The target was the RCK C-terminal domain of Trk system potassium uptake protein TrkA homolog 2 from Methanosarcina mazei.

Target sequence: IDAEMFAGGKVQMMEFAIRPDNRLVGKRMQDIELEDCCIVSAIFRNNDIIIPHGDDFIKANDHMVVVGKPRAMADLENVFGN

Starting antibody Fv, numbered sequentially along each chain: VH: QVQLQESGPGLVKPSETLSLTCTVSGFLRNPGYIHWVRQAPGKGLEWLGVIDSGGGTVYNTPFTSRLTISVDTSKNQFSLKLSSVTAADTAVYYCAREWLAVIEHWGQGTLVTVSS VL: EIVLTQSPDFQSVTPKEKVTITCRASQSVGKDLHWYQQKPDQSPKLLIKHASRLHSGIPSRFSGSGSGTDFTLTINSLEAEDAATYYCQQDYSDEDTFGQGTKLEIK

Computed backbone of the complex, before any changes:
């Protein structure tokens, strides 16, 4: 899992891989409850880069690039993990 | 669902150490940040400190000389120790878990009375 | 230390009326200000996060506004079950603080 820090350590970017059996597969981006801490900034899918919108679906083997508060990143393992 | 349960003695003598345990369950990988907050009878909420699962802590400044918050990662148990207690430390003690950077899940609280 | 001062300390209110509670921070906390409800003998319950975001499961009669130093919690048609003590809380700094609380009672 890759991590980058920005803004004097106040913002972090991390990448999460979506396993085929993940319960998020088939859900839309708007249905992921990330609150105000974090946003999915990009999806890597089949060598393509997708800038997601609310109606975009999560597919197996997607890599979610998430930007947000560093303190929330540990919880994102519980959101995107299986 | 995430569940937090405080436990420990309800009565502590003055000058002794108050010791409480918070058991956290219902999470997939990481219990997250655990806060301790207390509330004296009839009074407001007072934040004591926070610990991450790796043991990093931040304490409320007036308590830094008396307060220790720790974690036993093998049991997902978080501990609070407050030394040299007085009657002013009588309170309901809560543990609470952050979710996405906001304190969301609270235990039921446990009353600790400091009395001779 | 960031001090949060709520107003009023206590209010006796009639059902169905609009209630406004304020929270003032001693220095800017951006939008890192959250509201909790605590009923007698219960744990606090998250209502509003990040100044204005309604927490999941909280009735829409609750709303929050503000940024920086001045924040407001509004109940737009008070129900009897809303009798409780309300706290604001900031986590902008490393050390969290709570306001002193506002107790609402039903007339």
């Amino acid at each position: 899992i890759d991590a980058e820090m920005f803004a004097g350590g106040k913002v972090q970017m991390m990448e999460f891989a979506i396993r085929p059996d993940n319960r998020l597969v088939g859900k839309r981006m708007q249905d992921i409850e990330l609150e105000d801490c974090c946003i999915v900034s990009a999806i890597f899918r089949n060598n393509d880069i997708i800038i997601p919108h609310g109606d975009d679906f999560i597919k197996a083997n997607d890599h979610m690039v998430v930007v947000g508060k560093p303190r929330a990143m540990a919880d994102l393992e519980n959101v995107f993990g299986n | 669902q995430v569940q937090l349960q405080e436990s420990g003695p309800g009565l502590v003598k003055p000058s002794e150490t108050l010791s409480l345990t918070c058991t956290v369950s219902g999470f997939l990988r990481n219990p997250g940040y655990i806060h301790w907050v207390r509330q004296a009878p009839g009074k407001g909420l007072e934040w004591l400190g926070v610990i991450d699962s790796g043991g990093g802590t931040v304490y409320n400044t007036p308590f830094t000389s008396r307060l220790t918050i720790s974690v036993d990662t093998s049991k997902n148990q978080f501990s609070l120790k407050l030394s040299s207690v007085t009657a002013a430390d009588t309170a309901v003690y809560y543990c609470a878990r952050e979710w996405l950077a906001v304190i969301e899940h609270w235990g039921q609280g446990t009353l600790v009375t400091v009395s001779s | 230390e960031i001090v949060l001062t709520q107003s009023p300390d206590f209010q006796s209110v009639t059902p169905k009326e609009k209630v406004t509670i304020t929270c003032r921070a001693s220095q800017s906390v951006g939008k890192d200000l959250h509201w909790y409800q605590q009923k007698p003998d219960q744990s606090p319950k998250l209502l509003i996060k990040h100044a204005s975001r309604l927490h999941s499961g909280i009735p829409s009669r609750f709303s929050g506004s503000g940024s920086g130093t001045d924040f407001t919690l509004t109940i737009n048609s008070l129900e009897a079950e809303d009798a409780a003590t309300y706290y604001c809380q900031q986590d902008y700094s490393d050390e969290d603080t709570f306001g002193q609380g506002t107790k609402l009672e039903i007339k």

All structures were computed, and every statement about binding rests on them rather than on measurement.

## Design 1

VH W99→Y changed a CDR-H3 residue lying against target D75, N78 and V79, and VL R53→K changed a salt-bridge partner of target D36. The calculation had no clear preference, so the starting design was kept. Lysine preserved the bridge and tyrosine still covered D75 and N78, though not V79, suggesting that a smaller ring sufficed.

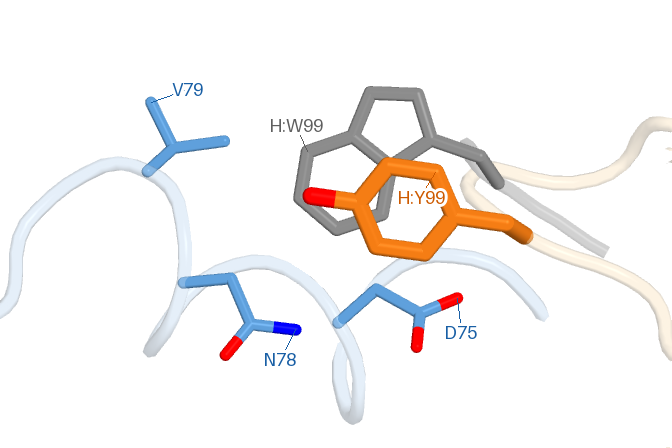
VH W99→Y with target D75, N78 and V79, showing the old side chain in gray, the new in orange and target residues in blue. These views use one predicted model apiece and draw its polar contacts as dashes; some don't hold up in repeat predictions, and the text doesn't count them.

## Design 2

Both swaps lay in CDR-H1: VH L28→E, where leucine grazed target R23 and N78, and VH Y33→R, where tyrosine rested on target R71. The result was a slightly better predicted binder and became the best design so far. VH E28 formed a salt bridge with R23, and VL D91 gained one with R71, while VH R97 lost its bridge to target D75. VH R33 still touched R71, and their like charges may have offset part of the gain.

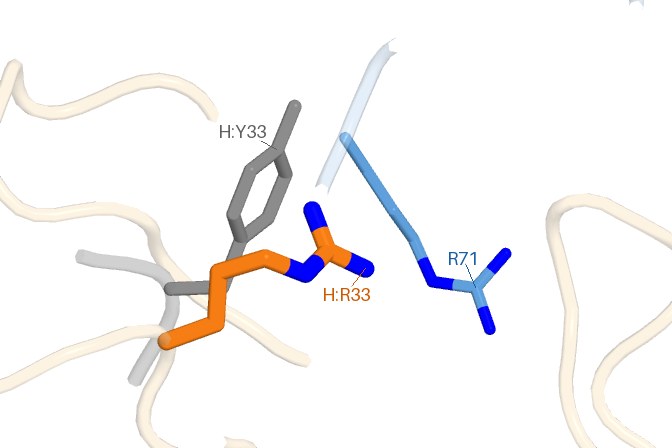
VH Y33→R beside target R71.

## Design 3

VH E28→H replaced the salt-bridge partner of target R23, and VH R29→T replaced an arginine that sat near R23 and touched target N78 and N82. Predicted binding was about the same, and neither swap was kept. Histidine lost the bridge, while threonine hydrogen-bonded to N78. Removing a positive charge near R23 may have compensated for the lost attraction.

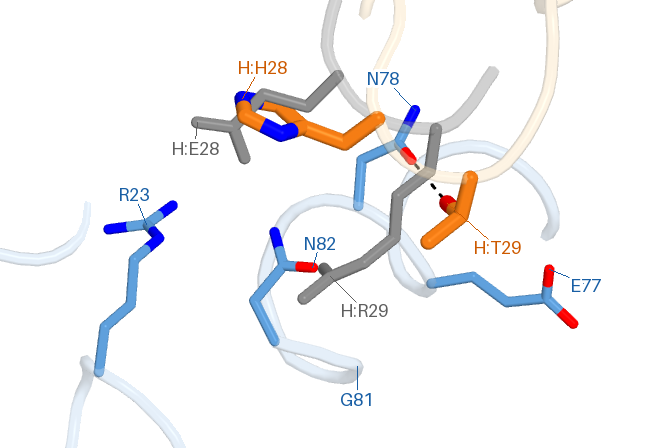
VH R29→T and VH E28→H with target R23, E77, N78, G81 and N82.

## Design 4

VH V102→K altered a CDR-H3 position without steady target contact, and VL D91→Y removed a CDR-L3 acid paired with target R71. The design was neither favored nor disfavored by the calculation, leaving design 2 in place. Lysine formed a salt bridge with target E35. Tyrosine met target K69 and made a backbone hydrogen bond to R71, which now paired with VL D96. Lost packing by VH R29 and R33 may have balanced these gains.

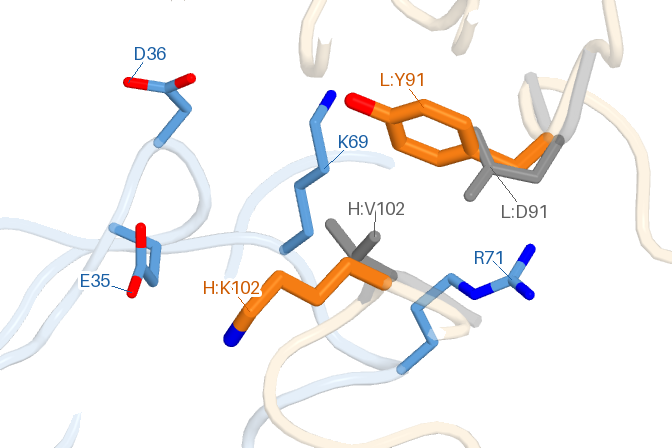
VL D91→Y and VH V102→K with target E35, D36, K69 and R71.

## Design 5

VH W99→E replaced the ring covering target D75 and N78, and VL D91→E lengthened the acid paired with target R71. This made a poorer predicted binder. VL E91 bridged to target K69 instead, with a backbone hydrogen bond to R71, and VH E99 scarcely reached D75 and N78. Trading a broad ring for a negative charge near an aspartate was a plausible cost, although neither swap was tested alone.

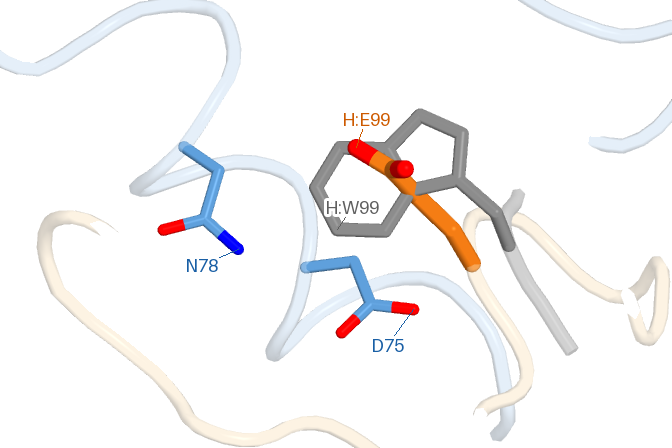
VH W99→E with target D75 and N78.

## Design 6

VH R33→W changed the residue against target R71, and VL Y92→E changed a CDR-L3 residue that brushed target K10. The calculation disfavored the pair. Tryptophan lay on R71, but VL E92 found no steady partner, and the salt bridges from VH E28 to target R23 and from VL D91 to R71 disappeared. The bulky ring may have shifted the surrounding loops, outweighing any relief of charge repulsion.

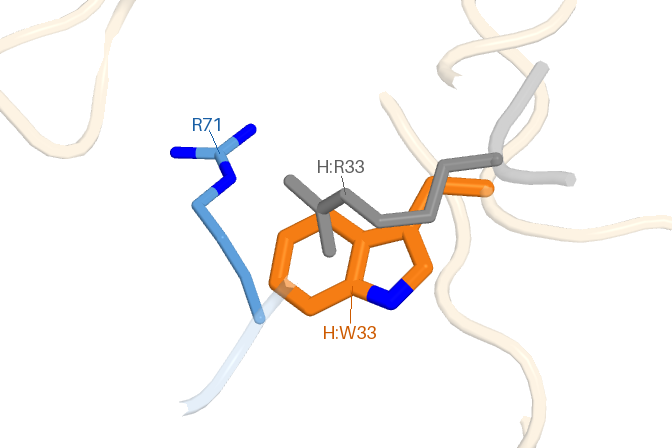
VH R33→W beside target R71.

## Design 7

VH E98→Y in CDR-H3 and VL D91→Q each neutralized an acid that formed a salt bridge with target R71. The design was a far poorer predicted binder. It could not be placed on the target with confidence, so no new contacts could be assigned. R71 probably needed acidic partners, especially with the positive VH R33 nearby.

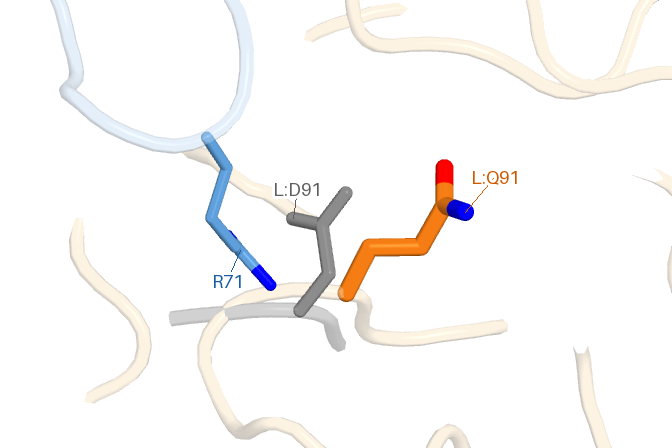
VL D91→Q beside target R71.

## Design 8

VH R29→A trimmed the arginine touching target N78 and N82, and VL R53→N removed the charge paired with target D36. Predicted binding changed little, and design 2 remained the best design so far. Alanine still contacted N78, and asparagine hydrogen-bonded to D36. Neither arginine seemed essential when a smaller residue maintained the contact.

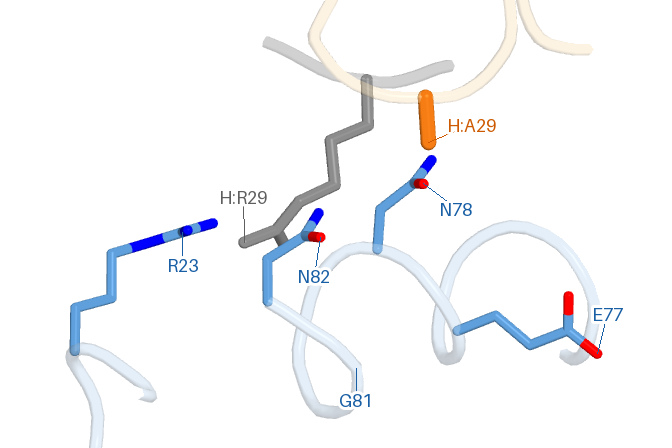
VH R29→A with target R23, E77, N78, G81 and N82.

## Design 9

VH N30→K changed a CDR-H1 residue in light contact with target A74, D75 and N78, and VH R33→Y restored the original neighbor of target R71. These swaps were disfavored by the calculation. Lysine rested on N78, and tyrosine on R71 and A74. However, VL D91 lost its bridge to R71, and VH W99 and L100 lost their packing on target N78 and C37, respectively. Closer contact by CDR-H1 may have come at the expense of CDR-H3.

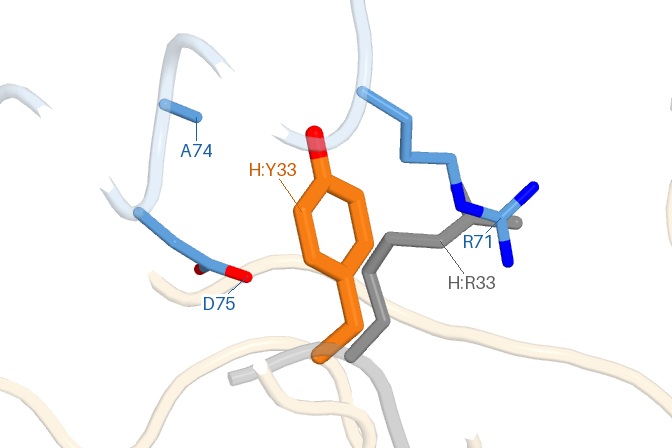
VH R33→Y with target R71, A74 and D75.

## Design 10

VH E98→D shortened an acid bridging to target R71, and VL H50→K replaced a CDR-L2 ring lying against target D36. The calculation strongly disfavored this design and gave no reliable binding arrangement. Because aspartate retains the negative charge, the reach of glutamate may have mattered, though the lysine could also have been responsible.

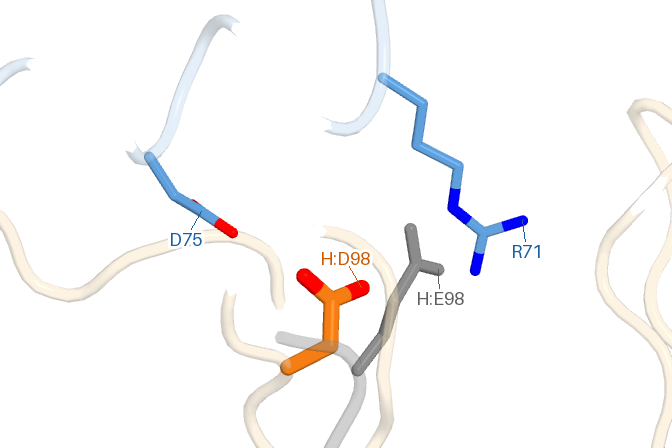
VH E98→D with target R71 and D75.

## Design 11

VH W99→H changed the ring over target D75 and N78, and VL Y92→E replaced the tyrosine at the edge of target K10. A better predicted binder resulted, and both swaps were carried forward. Histidine kept the packing and added a hydrogen bond to N78, while VL E92 only skimmed K10. A compact polar ring plausibly suited this polar stretch of helix, but its contribution was not isolated.

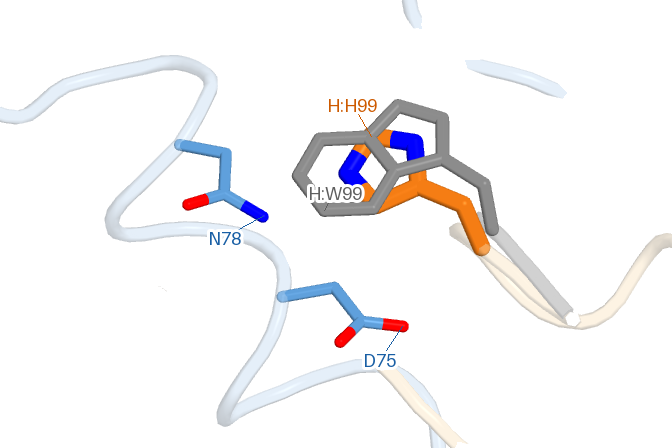
VH W99→H with target D75 and N78.

## Design 12

VH E104→R reversed the charge of a CDR-H3 residue with no steady target contact, and VL D91→Y replaced a salt-bridge partner of target R71. The calculation favored this over design 11, making it the best design so far. VH R104 bridged to target E35. VL Y91 lay against R71 and made a backbone hydrogen bond to it, while VH A101 added packing and VL D96 supplied a replacement bridge. The same tyrosine had brought no net gain in design 4, so the benefit may have depended on the charge reversal near the target's acidic loop or on the swaps from design 11.

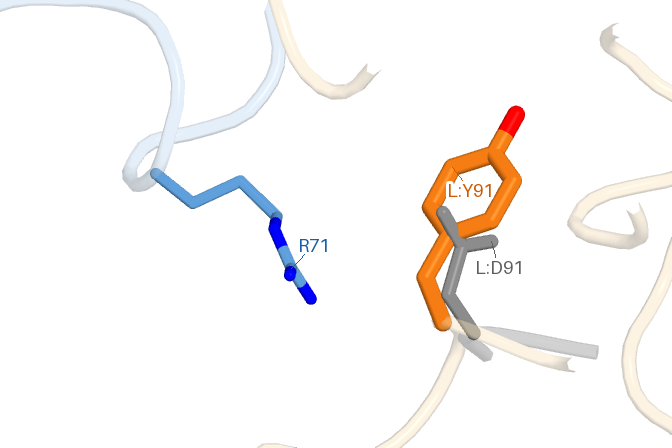
VL D91→Y beside target R71.

## Design 13

VH E28→G removed the side chain paired with target R23, and VH V102→T added a hydroxyl where valine now rested on target E35. Compared with design 12, this was a poorer predicted binder. Glycine made only marginal contact with target N78, threonine hardly met E35, and VH N30 and L100 lost contacts with the target helix. The missing bridge, a more flexible CDR-H1 and looser CDR-H3 packing could each have contributed.

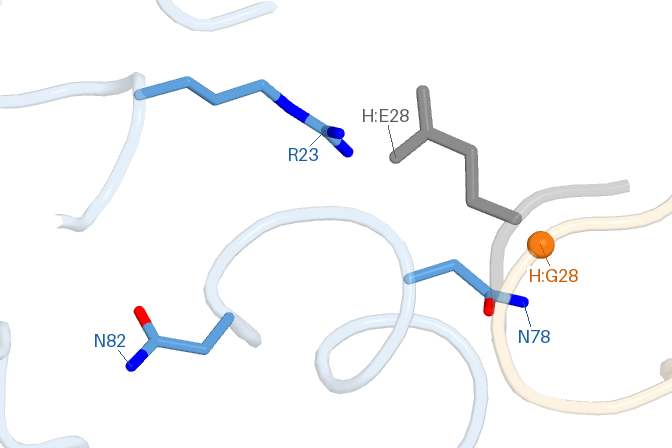
VH E28→G with target R23, N78 and N82.

## Design 14

Two swaps restored starting residues: VH R33→Y, where arginine sat close to target R71, and VL Y91→D, where tyrosine packed and hydrogen-bonded against it. The combination was strongly disfavored by the calculation. VH Y33 touched target R71 and A74 and hydrogen-bonded to the R71 backbone, but VL D91 did not recover its earlier bridge. VH N30 and L100 again lost helix contacts. Residues tolerated at the start apparently fitted less well once other positions had changed.

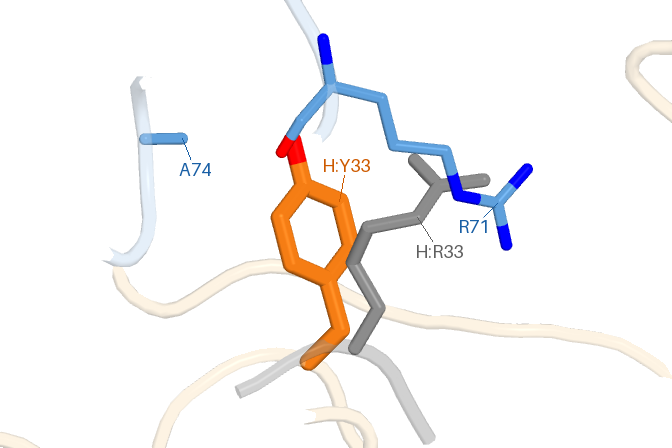
VH R33→Y with target R71 and A74.

## Final design and interface preferences

Design 12 was the best overall, carrying VH L28→E, Y33→R, W99→H and E104→R, with VL D91→Y and Y92→E. It was a far better predicted binder than the start, and its interface was modelled with moderate confidence.

Final sequences: VH: QVQLQESGPGLVKPSETLSLTCTVSGFERNPGRIHWVRQAPGKGLEWLGVIDSGGGTVYNTPFTSRLTISVDTSKNQFSLKLSSVTAADTAVYYCAREHLAVIRHWGQGTLVTVSS VL: EIVLTQSPDFQSVTPKEKVTITCRASQSVGKDLHWYQQKPDQSPKLLIKHASRLHSGIPSRFSGSGSGTDFTLTINSLEAEDAATYYCQQYESDEDTFGQGTKLEIK

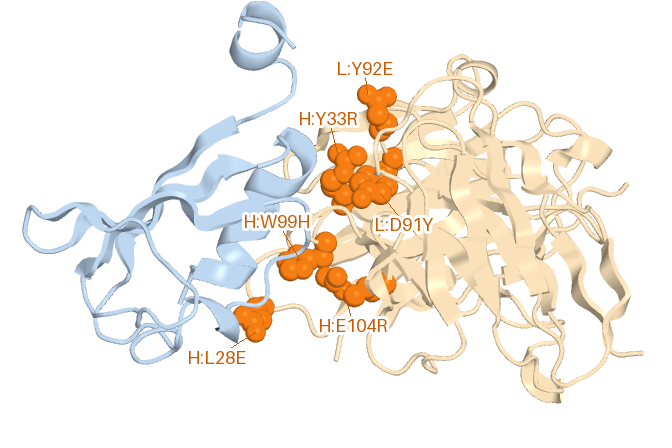
The final complex, with the target in pale blue, the binder in pale orange and side chains that differ from the start as orange spheres.

The predictions favored surrounding target R71 with acids at VH 98 and VL 96 and a tyrosine at VL 91. Along the rest of that helix, they favored a ring at VH 99, with histidine in the best design, supported by hydrogen bonds from VH N30 and by VH L100 spanning the helix and the acidic loop. Complementary charges completed the interface: VH R104 and VL K49 met target E35, VL R53 met target D36, and VH E28, VL D32 and VL E92 met target R23, K69 and K10, respectively. VH 29 and VL 53 tolerated smaller residues.

The changes to avoid, each inferred from paired swaps, were shortening or neutralizing VH E98, placing an acid at VH 99 and placing glycine at VH 28. Every design that exchanged VH R33 for an aromatic residue was also disfavored, a preference that its like-charge contact with target R71 did not explain.